Antibody Fv variants against the chaperone NapD

The site on NapD posed a problem of mixed chemistry. A helix carrying acidic, basic and hydrophobic side chains lay beside strands and a loop, so a binder had to cover nonpolar surface while accommodating charges of both signs.

Target sequence: MSAQVIQAEQVQEPPLNILGLVVRCVPDQIGPVRQSICALRGAEIHAEDPAGKLVVTLEQLPGEPPIKAIDQIERISGVVSTSLVYHFCDA

Starting Fv: VH: DVQLQESGPSLVKPSQTLSLTCSVTGDSIRREIWSWIRKFPGNRLEYMGYVFDSGLTYYNPSLKSRISITRDTSKNQYYLDLNSVTTEDTATYYCANYRLEYWGQGTLVTVSA VL: DIVLTQSPATLSVTPGNSVSLSCRASQSVDDWLHWYQQKSHESPRLLIKFASTRLSGIPSRFSGSGSGTDFTLSINSVETEDFGMYFCQQTSDDPSTFGGGTKLEIK

Predicted complex (target, then binder):
């Protein structure tokens, strides 16, 4: 397996960037907002509640602007705000 | 109401380090991503890089070995250091948020012997 | 790097007439293309974000269109305050890049 393939695929020259976000949306829009977030590459929803709060992580590819992913979410109809609550960077 | 102000020397000698400060008022730099842009003679703009509140930075590859962007949240300031400058680094330097909605007024830095 | 080519380099216009400024990208940037105005002795001002979204406070005579590689900034009925430099910027890929600009000047 798999260990050698994993090592080859995980040789990293740029920093690894994982953004941890709290997304707040209009509560009756949570379904469409969830669908839009799930369509983003590197995005994962870890929790949500009926008030319209979603906990999301975003993984960045090399060469991608890390802040483009934040803008992608804030452009989604029904999103009220996005808070950066952590980010992991591999220095 | 967010305001940005660049400060630093207007004249730097070749091979030295160009160092600039951006002072931010009306908001905390902990809540935004901050950037440096420069405009060369002849109206060419270059996005130099940006810094997150964590200290994570992204630099234009053309500047990667020479550029450093840092911050001091206690002073609500962030900084540009550009090493080993040449006359080709003569430009007006702007600080701005990453979306370029808020800009400083710009500071002309001339690199000359 | 993504190259943005703006044309024309200079555009002379009589106030009251309409103009269109072109920005062409060397590869698709989808709608991650933004327009700025810079007047003499001023900092750049963001006019249009994401190809077509006008910022609050920007006069309705400014509009943007396009996607992918070909983008246009239109100014209907140019006013004397509109003269200056116009730049496009892409934020699709790092490094973000700007076009070379179009100078809008009085005819």
């Amino acid at each position: 397996m798999s260990a050698q393939v994993i090592q080859a695929e995980q040789v990293q020259e740029p920093p690894l960037n994982i953004l941890g976000l709290v997304v707040r949306c209009v509560p009756d829009q949570i379904g469409p907002v969830r669908q839009s977030i799930c369509a983003l590459r590197g995005a994962e929803i870890h929790a949500e509640d009926p008030a319209g709060k979603l906990v999301v992580t975003l993984e960045q590819l090399p060469g991608e602007p890390p802040i483009k992913a934040i803008d992608q979410i804030e452009r989604i109809s029904g999103v009220v705000s996005t808070s950066l609550v952590y980010h992991f960077c591999d220095a | 109401d967010v305001q940005l102000q660049e400060s630093g020397p207007s004249l730097v000698k070749p091979s030295q380090t160009l160092s600039l400060t951006c002072s931010v008022t009306g908001d905390s730099i902990r809540r935004e991503i901050w950037s440096w842009i420069r405009k060369f003679p002849g109206n060419r703009l270059e996005y130099m890089g940006y810094v997150f509140d964590s200290g994570l930075t992204y630099y234009n590859p053309s500047l990667k070995s020479r550029i450093s962007i840092t911050r001091d949240t206690s002073k609500n300031q962030y900084y540009l250091d550009l090493n080993s400058v040449t006359t080709e680094d003569t430009a007006t330097y702007y600080c701005a948020n990453y979306r370029l909605e808020y800009w400083g007024q710009g500071t002309l830095v001339t690199v000359s012997a | 790097d993504i190259v943005l080519t703006q044309s024309p380099a200079t555009l002379s216009v009589t106030p009251g007439n309409s103009v269109s400024l072109s920005c062409r990208a060397s590869q698709s940037v989808d709608d991650w293309l933004h327009w700025y105005q810079q007047k003499s002795h001023e900092s750049p001002r963001l006019l249009i974000k994401f190809a077509s979204t006008r910022l609050s406070g920007i006069p309705s005579r400014f509009s943007g269109s396009g996607s992918g590689t070909d983008f246009t900034l239109s100014i209907n009925s140019v006013e004397t305050e509109d003269f200056g430099m116009y730049f496009c910027q892409q934020t699709s890929d790092d490094p973000s890049t700007f076009g070379g600009g179009t100078k809008l000047e009085i005819k």

No assay stands behind this account, since both the structures and the outcomes were computed. Numbering is sequential along each chain and follows no antibody scheme. Binder residues are labelled heavy-chain or light-chain, and all others belong to NapD. Each variant was built on the baseline, the best design up to that point, and compared with it.

The first variant combined heavy-chain Arg31→Asn in CDR-H1 with heavy-chain Ser54→Gln in CDR-H2. The arginine had no steady target contact, while the serine packed against His87 and hydrogen-bonded to it. The pair likely favored complex formation, and the variant became the baseline. The asparagine grazed Leu84 and Val85 on the strand. The glutamine made no steady contact, but heavy-chain Asp53 took over the bond to His87, and heavy-chain Phe52 left Pro66. A better fit along the strand may explain the gain, though neither mutation was tested alone.

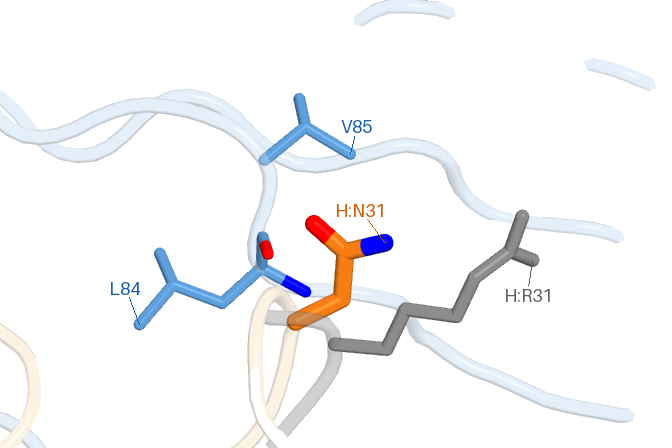
Heavy-chain Arg31→Asn near Leu84 and Val85, with the old binder laid onto the new pose, the old side chain in gray, the new one in orange and target residues in blue. Each close-up shows one of several predicted models, with close polar atoms joined by dashes; the text goes by what most predictions agree on, which may be fewer bonds.

The next variant carried heavy-chain Phe52→Ala, heavy-chain Arg99→Met and light-chain Trp32→Asn. The phenylalanine packed on Leu84 and His87, the arginine in CDR-H3 formed salt bridges with Asp71 and Glu74, and the tryptophan in CDR-L1 lay across Lys68, Asp71 and Gln72. The model indicated a greatly weakened interface, and the baseline stood. No reliable pose emerged. Removing two aromatic rings and a complementary charge probably cost too much at once, but the blame could not be divided.

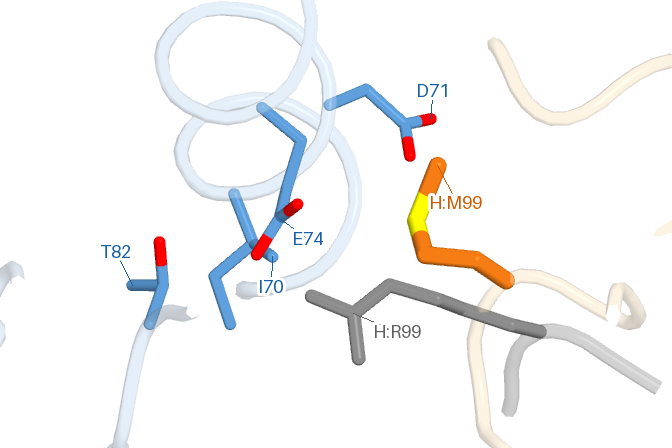
Heavy-chain Arg99→Met with Ile70, Asp71, Glu74 and Thr82.

Light-chain Asp93→Asn changed a CDR-L3 residue with no steady target contact. The binder was predicted to be about as sticky as before, and the mutation was not kept. The asparagine only brushed Pro65, and elsewhere heavy-chain Tyr98 lost its hydrogen bond to Asp71. Neither that bond nor the removed charge appeared to matter much.

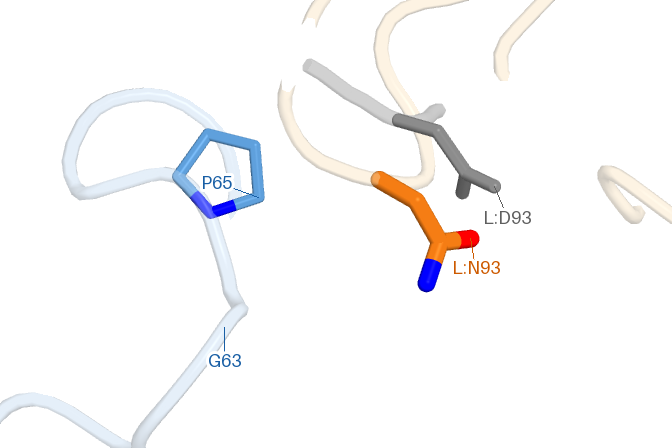
Light-chain Asp93→Asn with Gly63 and Pro65.

In the same loop, light-chain Asp94→Trp was paired with light-chain Pro95→Ser. The aspartate rested on Pro65, and the proline had no steady contact. Together they likely left complex formation unaffected, so the baseline remained. The tryptophan spread over Gly63, Glu64, Pro65 and Pro66 and hydrogen-bonded to the Gly63 backbone, while the serine stayed clear of the target. Covering more of this loop brought no evident benefit, unless the loss of the proline offset it.

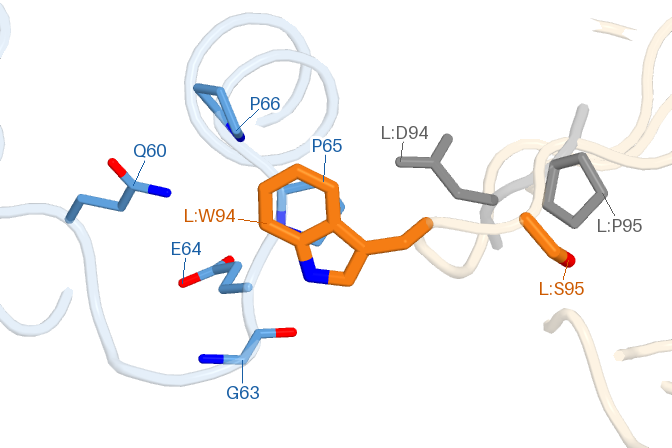
Light-chain Asp94→Trp and Pro95→Ser with target Gln60 and the stretch from Gly63 to Pro66.

Another variant introduced heavy-chain Phe52→Met, heavy-chain Tyr98→Trp and light-chain Phe50→Leu. The original rings contacted, in turn, Leu84 and His87, Ile67 and Asp71, and Asp71 and Arg75. According to the model, the interface became much weaker, and the variant was dropped. It could not be placed on the target with confidence. All three replacements were hydrophobic, which suggested that shape mattered as well as nonpolar character, although no single mutation could be held responsible.

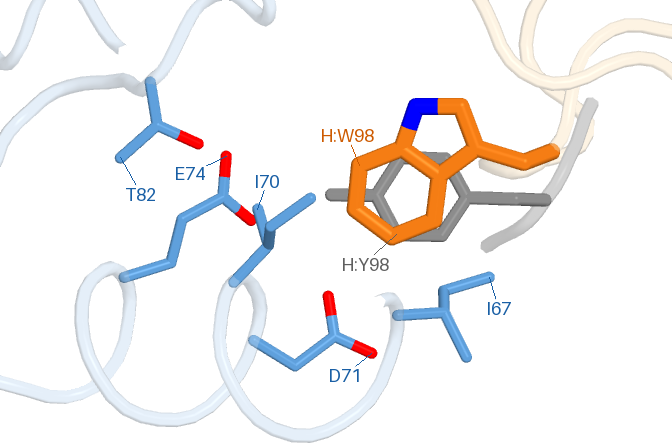
Heavy-chain Tyr98→Trp with Ile67, Ile70, Asp71, Glu74 and Thr82.

Heavy-chain Asp53→Pro, heavy-chain Tyr98→Leu and light-chain Phe50→Tyr came next. The aspartate hydrogen-bonded to His87, the tyrosine packed on Ile67 and bonded to Asp71, and the phenylalanine in CDR-L2 lay against Asp71 and Arg75. Predicted stickiness was roughly unchanged, and none was retained. In a shifted pose, the proline met Leu84, the leucine met Pro66 and Ile67, and the new tyrosine kept the phenylalanine's packing while bonding to Asp71. Heavy-chain Ile33 and Phe52 gained contacts as heavy-chain Tyr50 and Leu56 lost some. These exchanges seemed to balance, and the heavy-chain Tyr98 ring proved dispensable in this setting.

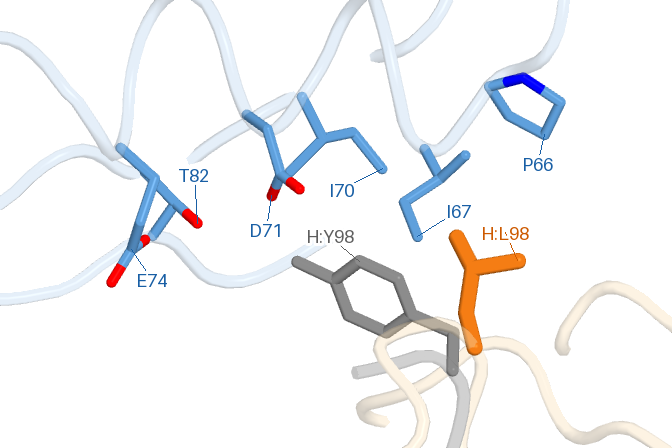
Heavy-chain Tyr98→Leu with Pro66, Ile67, Ile70 and Asp71 among the target residues drawn.

Heavy-chain Ile33→Val was then combined with heavy-chain Tyr50→Trp. The isoleucine packed on Ile67 and Leu84, and the tyrosine on Pro66 and Ile67. The combination likely disfavored complex formation strongly and was set aside. With no dependable pose, the cause remained an inference: shrinking one side chain and enlarging the other may have spoiled a close fit around Ile67.

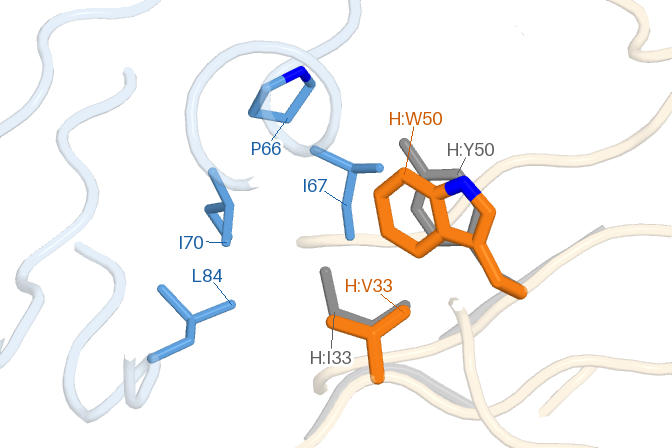
Heavy-chain Ile33→Val and Tyr50→Trp with Pro66, Ile67, Ile70 and Leu84.

Light-chain Leu55→Met altered a CDR-L2 residue that had no steady contact with NapD. The model left the interface essentially intact, and the baseline was kept. The methionine also stayed off the target, as might be expected of a conservative exchange outside the contact area.

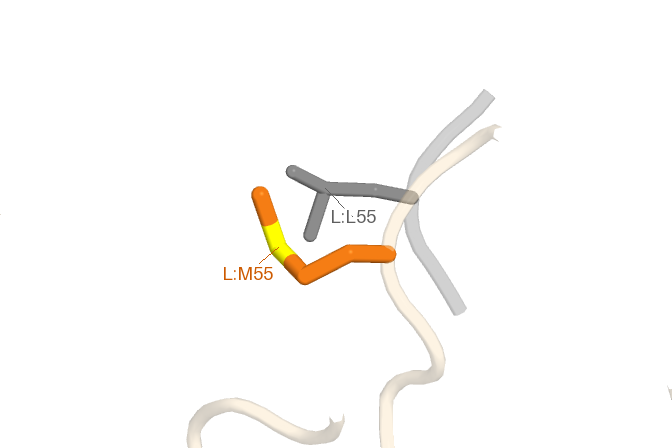
Light-chain Leu55→Met, with no target residue close enough to be drawn.

The following variant joined heavy-chain Phe52→Tyr, at the ring on Leu84 and His87, with light-chain Trp32→Asn, at the ring on Lys68, Asp71 and Gln72. The binder was predicted to be less sticky, and both were discarded. The tyrosine preserved the strand contacts, whereas the asparagine traded broad helix packing for a hydrogen bond to Arg75. Light-chain Lys49 gained a salt bridge to Glu74 and light-chain Thr91 a backbone hydrogen bond to Lys68, but heavy-chain Glu101 came close to the like-charged Glu74. Losing the tryptophan was the more plausible cause, though this pair could not establish it.

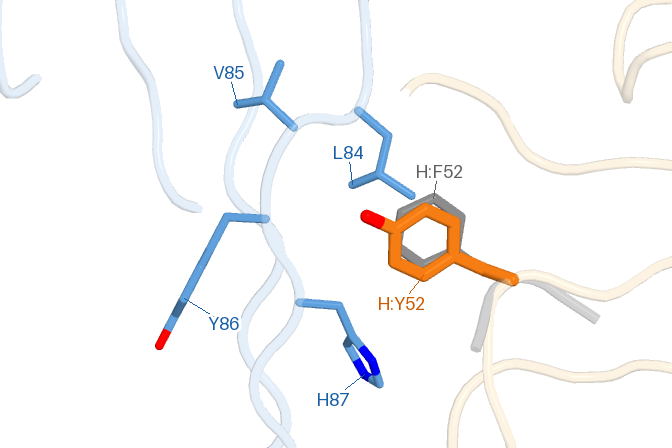
Heavy-chain Phe52→Tyr with Leu84, Val85, Tyr86 and His87.

Light-chain Trp32→Arg changed that same residue over Lys68, Asp71 and Gln72 on its own. It likely disfavored complex formation and was not adopted. The arginine lost the packing and put a positive charge near Arg75. Since the neutral asparagine had also appeared in poorer variants, repulsion was probably only part of the cost. A broad, flat ring seemed suited to lying across the nonpolar stems of these helix side chains.

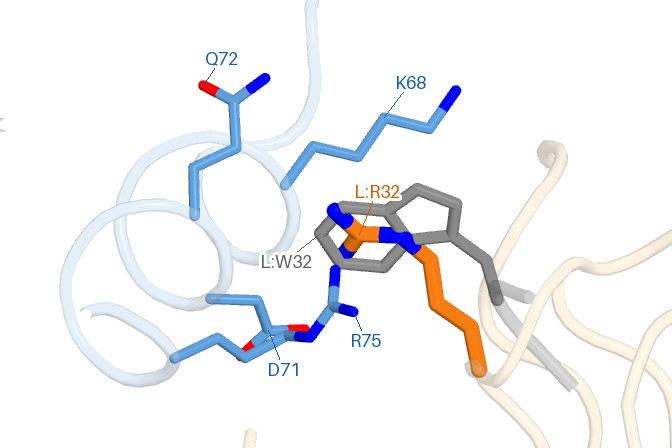
Light-chain Trp32→Arg with Lys68, Asp71, Gln72 and Arg75.

Heavy-chain Arg30→His replaced a CDR-H1 residue without steady target contact. The modelled interface was about as strong as before, so the arginine stayed. The histidine skimmed Leu84, and heavy-chain Phe52 picked up Tyr86, additions apparently too marginal to matter.

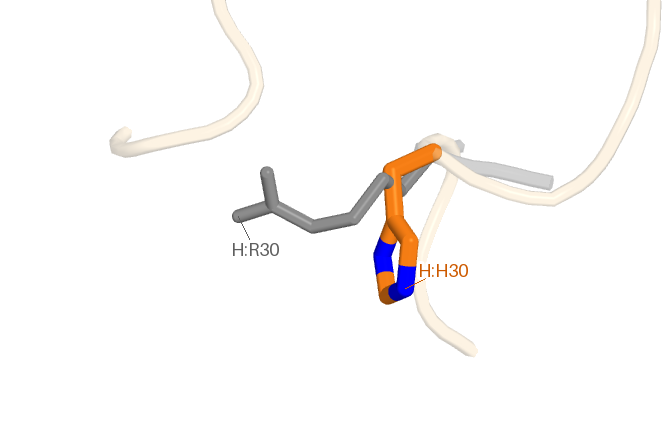
Heavy-chain Arg30→His, with no target residue within drawing range.

Heavy-chain Tyr50→Asp, Gly55→Asn and Tyr98→Leu were tried together. The first tyrosine covered Pro66 and Ile67, the glycine lightly touched Asn17 and His87, and the second tyrosine contacted Ile67 and Asp71. This set made the binder less sticky in the prediction and was rejected. The aspartate only grazed Pro66, the asparagine only grazed His87, and the leucine still packed on Ile67. Heavy-chain Leu56 also lost Pro66. Because the leucine substitution had been tolerated earlier, suspicion fell mainly on heavy-chain position 50, where a small charged group left a nonpolar patch poorly covered.

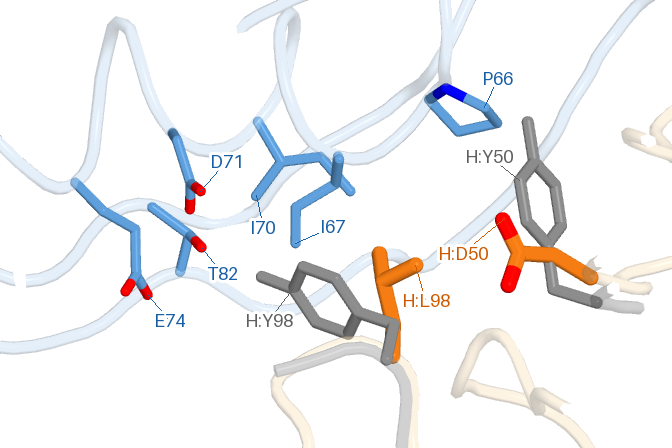
Heavy-chain Tyr98→Leu and Tyr50→Asp with Pro66, Ile67, Ile70 and Asp71 among the target residues drawn.

Heavy-chain Arg99→Glu was paired with light-chain Asp94→Val. The arginine bridged Asp71 and Glu74, and the aspartate packed on Pro65. The pair likely worked against complex formation, leaving the baseline in place. The glutamate sat near both target acids, and the valine hardly reached Pro65. Turning attraction into repulsion was the most probable explanation, particularly as light-chain position 94 had already tolerated a tryptophan.

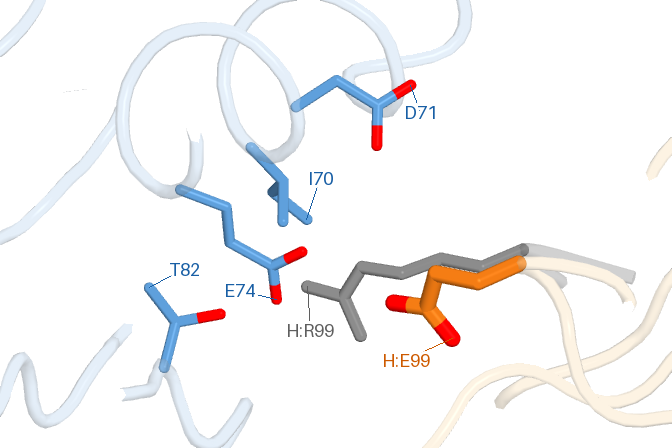
Heavy-chain Arg99→Glu with Ile70, Asp71, Glu74 and Thr82.

Heavy-chain Leu56→Val and Arg99→His changed the residue packing on Pro66 and His87 and, again, the partner of Asp71 and Glu74. The model reported a weaker interface, and neither was carried forward. The pose shifted, with the valine on Leu19 and His87 and heavy-chain Phe52 also reaching Leu19. The histidine hydrogen-bonded to Glu74 but formed no salt bridge. A shorter, mostly neutral side chain was probably a poor substitute for arginine, though the valine's loss of Pro66 may have contributed.

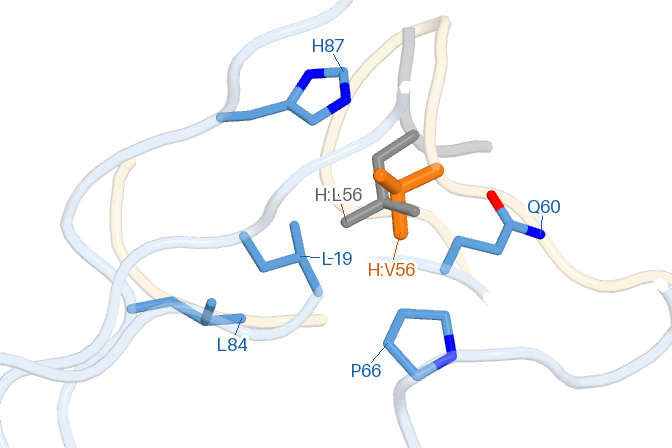
Heavy-chain Leu56→Val with Leu19, Gln60, Pro66, Leu84 and His87.

A further variant carried heavy-chain Asn31→Ile, Leu56→Arg and Arg99→Leu. The asparagine brushed Leu84 and Val85, the leucine packed on Pro66 and His87, and the arginine paired with Asp71 and Glu74. The binder was predicted to be far less sticky, and the baseline held. No trustworthy pose was found. Placing a charge at a packing position while removing one beside the target's acids could account for this, but the individual effects were unresolved.

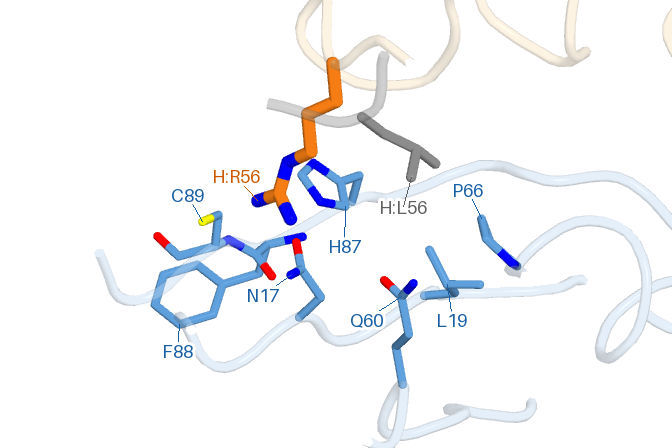
Heavy-chain Leu56→Arg, with the variant laid onto the earlier design's pose, near target residues including Leu19, Pro66 and His87.

Light-chain Ser92→Asp changed a CDR-L3 residue in light contact with Pro65 and Lys68. It likely favored complex formation, and this variant became the baseline. The aspartate formed a salt bridge with Lys68. As the only mutation, it could be credited with the gain, presumably because it supplied an opposite charge where the serine had contributed little.

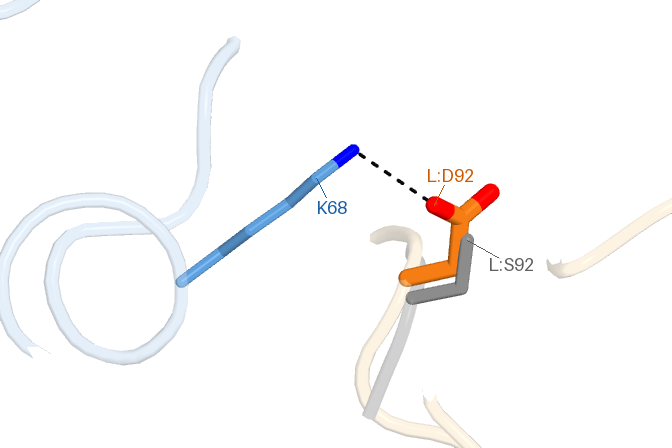
Light-chain Ser92→Asp with Lys68.

On that baseline, heavy-chain Gly55→Ser and Tyr98→Asp were combined with light-chain Thr91→Gly. The glycine just reached His87, the tyrosine packed on Ile67, and the threonine grazed Pro65 and Lys68. The model indicated a much stronger interface, and all three were kept. The serine hydrogen-bonded to His87 as heavy-chain Asp53 gave up that bond, the new aspartate still packed on Ile67, and the new glycine barely met Lys68. Heavy-chain Asn31 gained packing on Ser83 and heavy-chain Ile33 on Ile67, while light-chain Phe50 left Asp71. Smaller side chains may have let the surfaces settle together, but the contacts did not fully explain so large a gain, and no mutation was isolated.

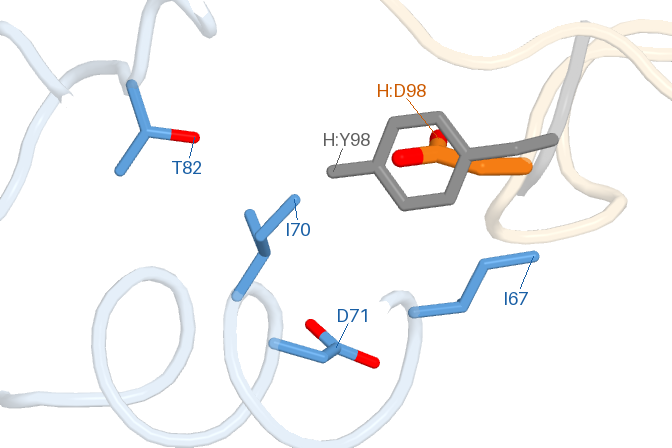
Heavy-chain Tyr98→Asp with Ile67, Ile70, Asp71 and Thr82.

That variant was the best overall, with a confidently modelled interface and predicted binding far better than the starting design's. It carried heavy-chain Arg31→Asn, Ser54→Gln, Gly55→Ser and Tyr98→Asp, and light-chain Thr91→Gly and Ser92→Asp.

Final Fv: VH: DVQLQESGPSLVKPSQTLSLTCSVTGDSIRNEIWSWIRKFPGNRLEYMGYVFDQSLTYYNPSLKSRISITRDTSKNQYYLDLNSVTTEDTATYYCANDRLEYWGQGTLVTVSA VL: DIVLTQSPATLSVTPGNSVSLSCRASQSVDDWLHWYQQKSHESPRLLIKFASTRLSGIPSRFSGSGSGTDFTLSINSVETEDFGMYFCQQGDDDPSTFGGGTKLEIK

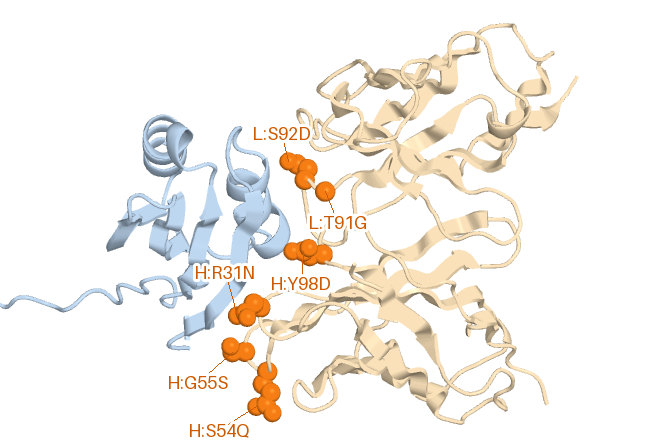
The whole final complex, with the target in pale blue, the binder in pale orange and side chains that differ from the start as orange spheres.

On the helix, the predictions favored matched charges: heavy-chain Arg99 against Asp71 and Glu74, and light-chain Asp92 against Lys68. Light-chain Asp31 paired with Arg75 but was never varied. They also favored a broad aromatic at light-chain position 32, with the light-chain Phe50 ring beside it on Arg75. Over Pro66, Ile67, Leu84 and His87, the preferred cover was heavy-chain Ile33, Tyr50, Phe52 and Leu56, bordered by small polar residues, with heavy-chain Asn31 bonding to the Leu84 backbone and heavy-chain Ser55 to His87. Heavy-chain position 98 did not need a ring, and changes at heavy-chain 30 and light-chain 55 and 93 to 95 offered little.

The predictions argued against replacing light-chain Trp32 or heavy-chain Arg99, placing like charges beside Arg75 or the Asp71 and Glu74 pair, and resizing or charging the residues over Pro66 and Ile67 at heavy-chain 33, 50 and 56. Of these cautions, only the one about light-chain Trp32 was backed by a single mutation, and the rest were inferred from combinations.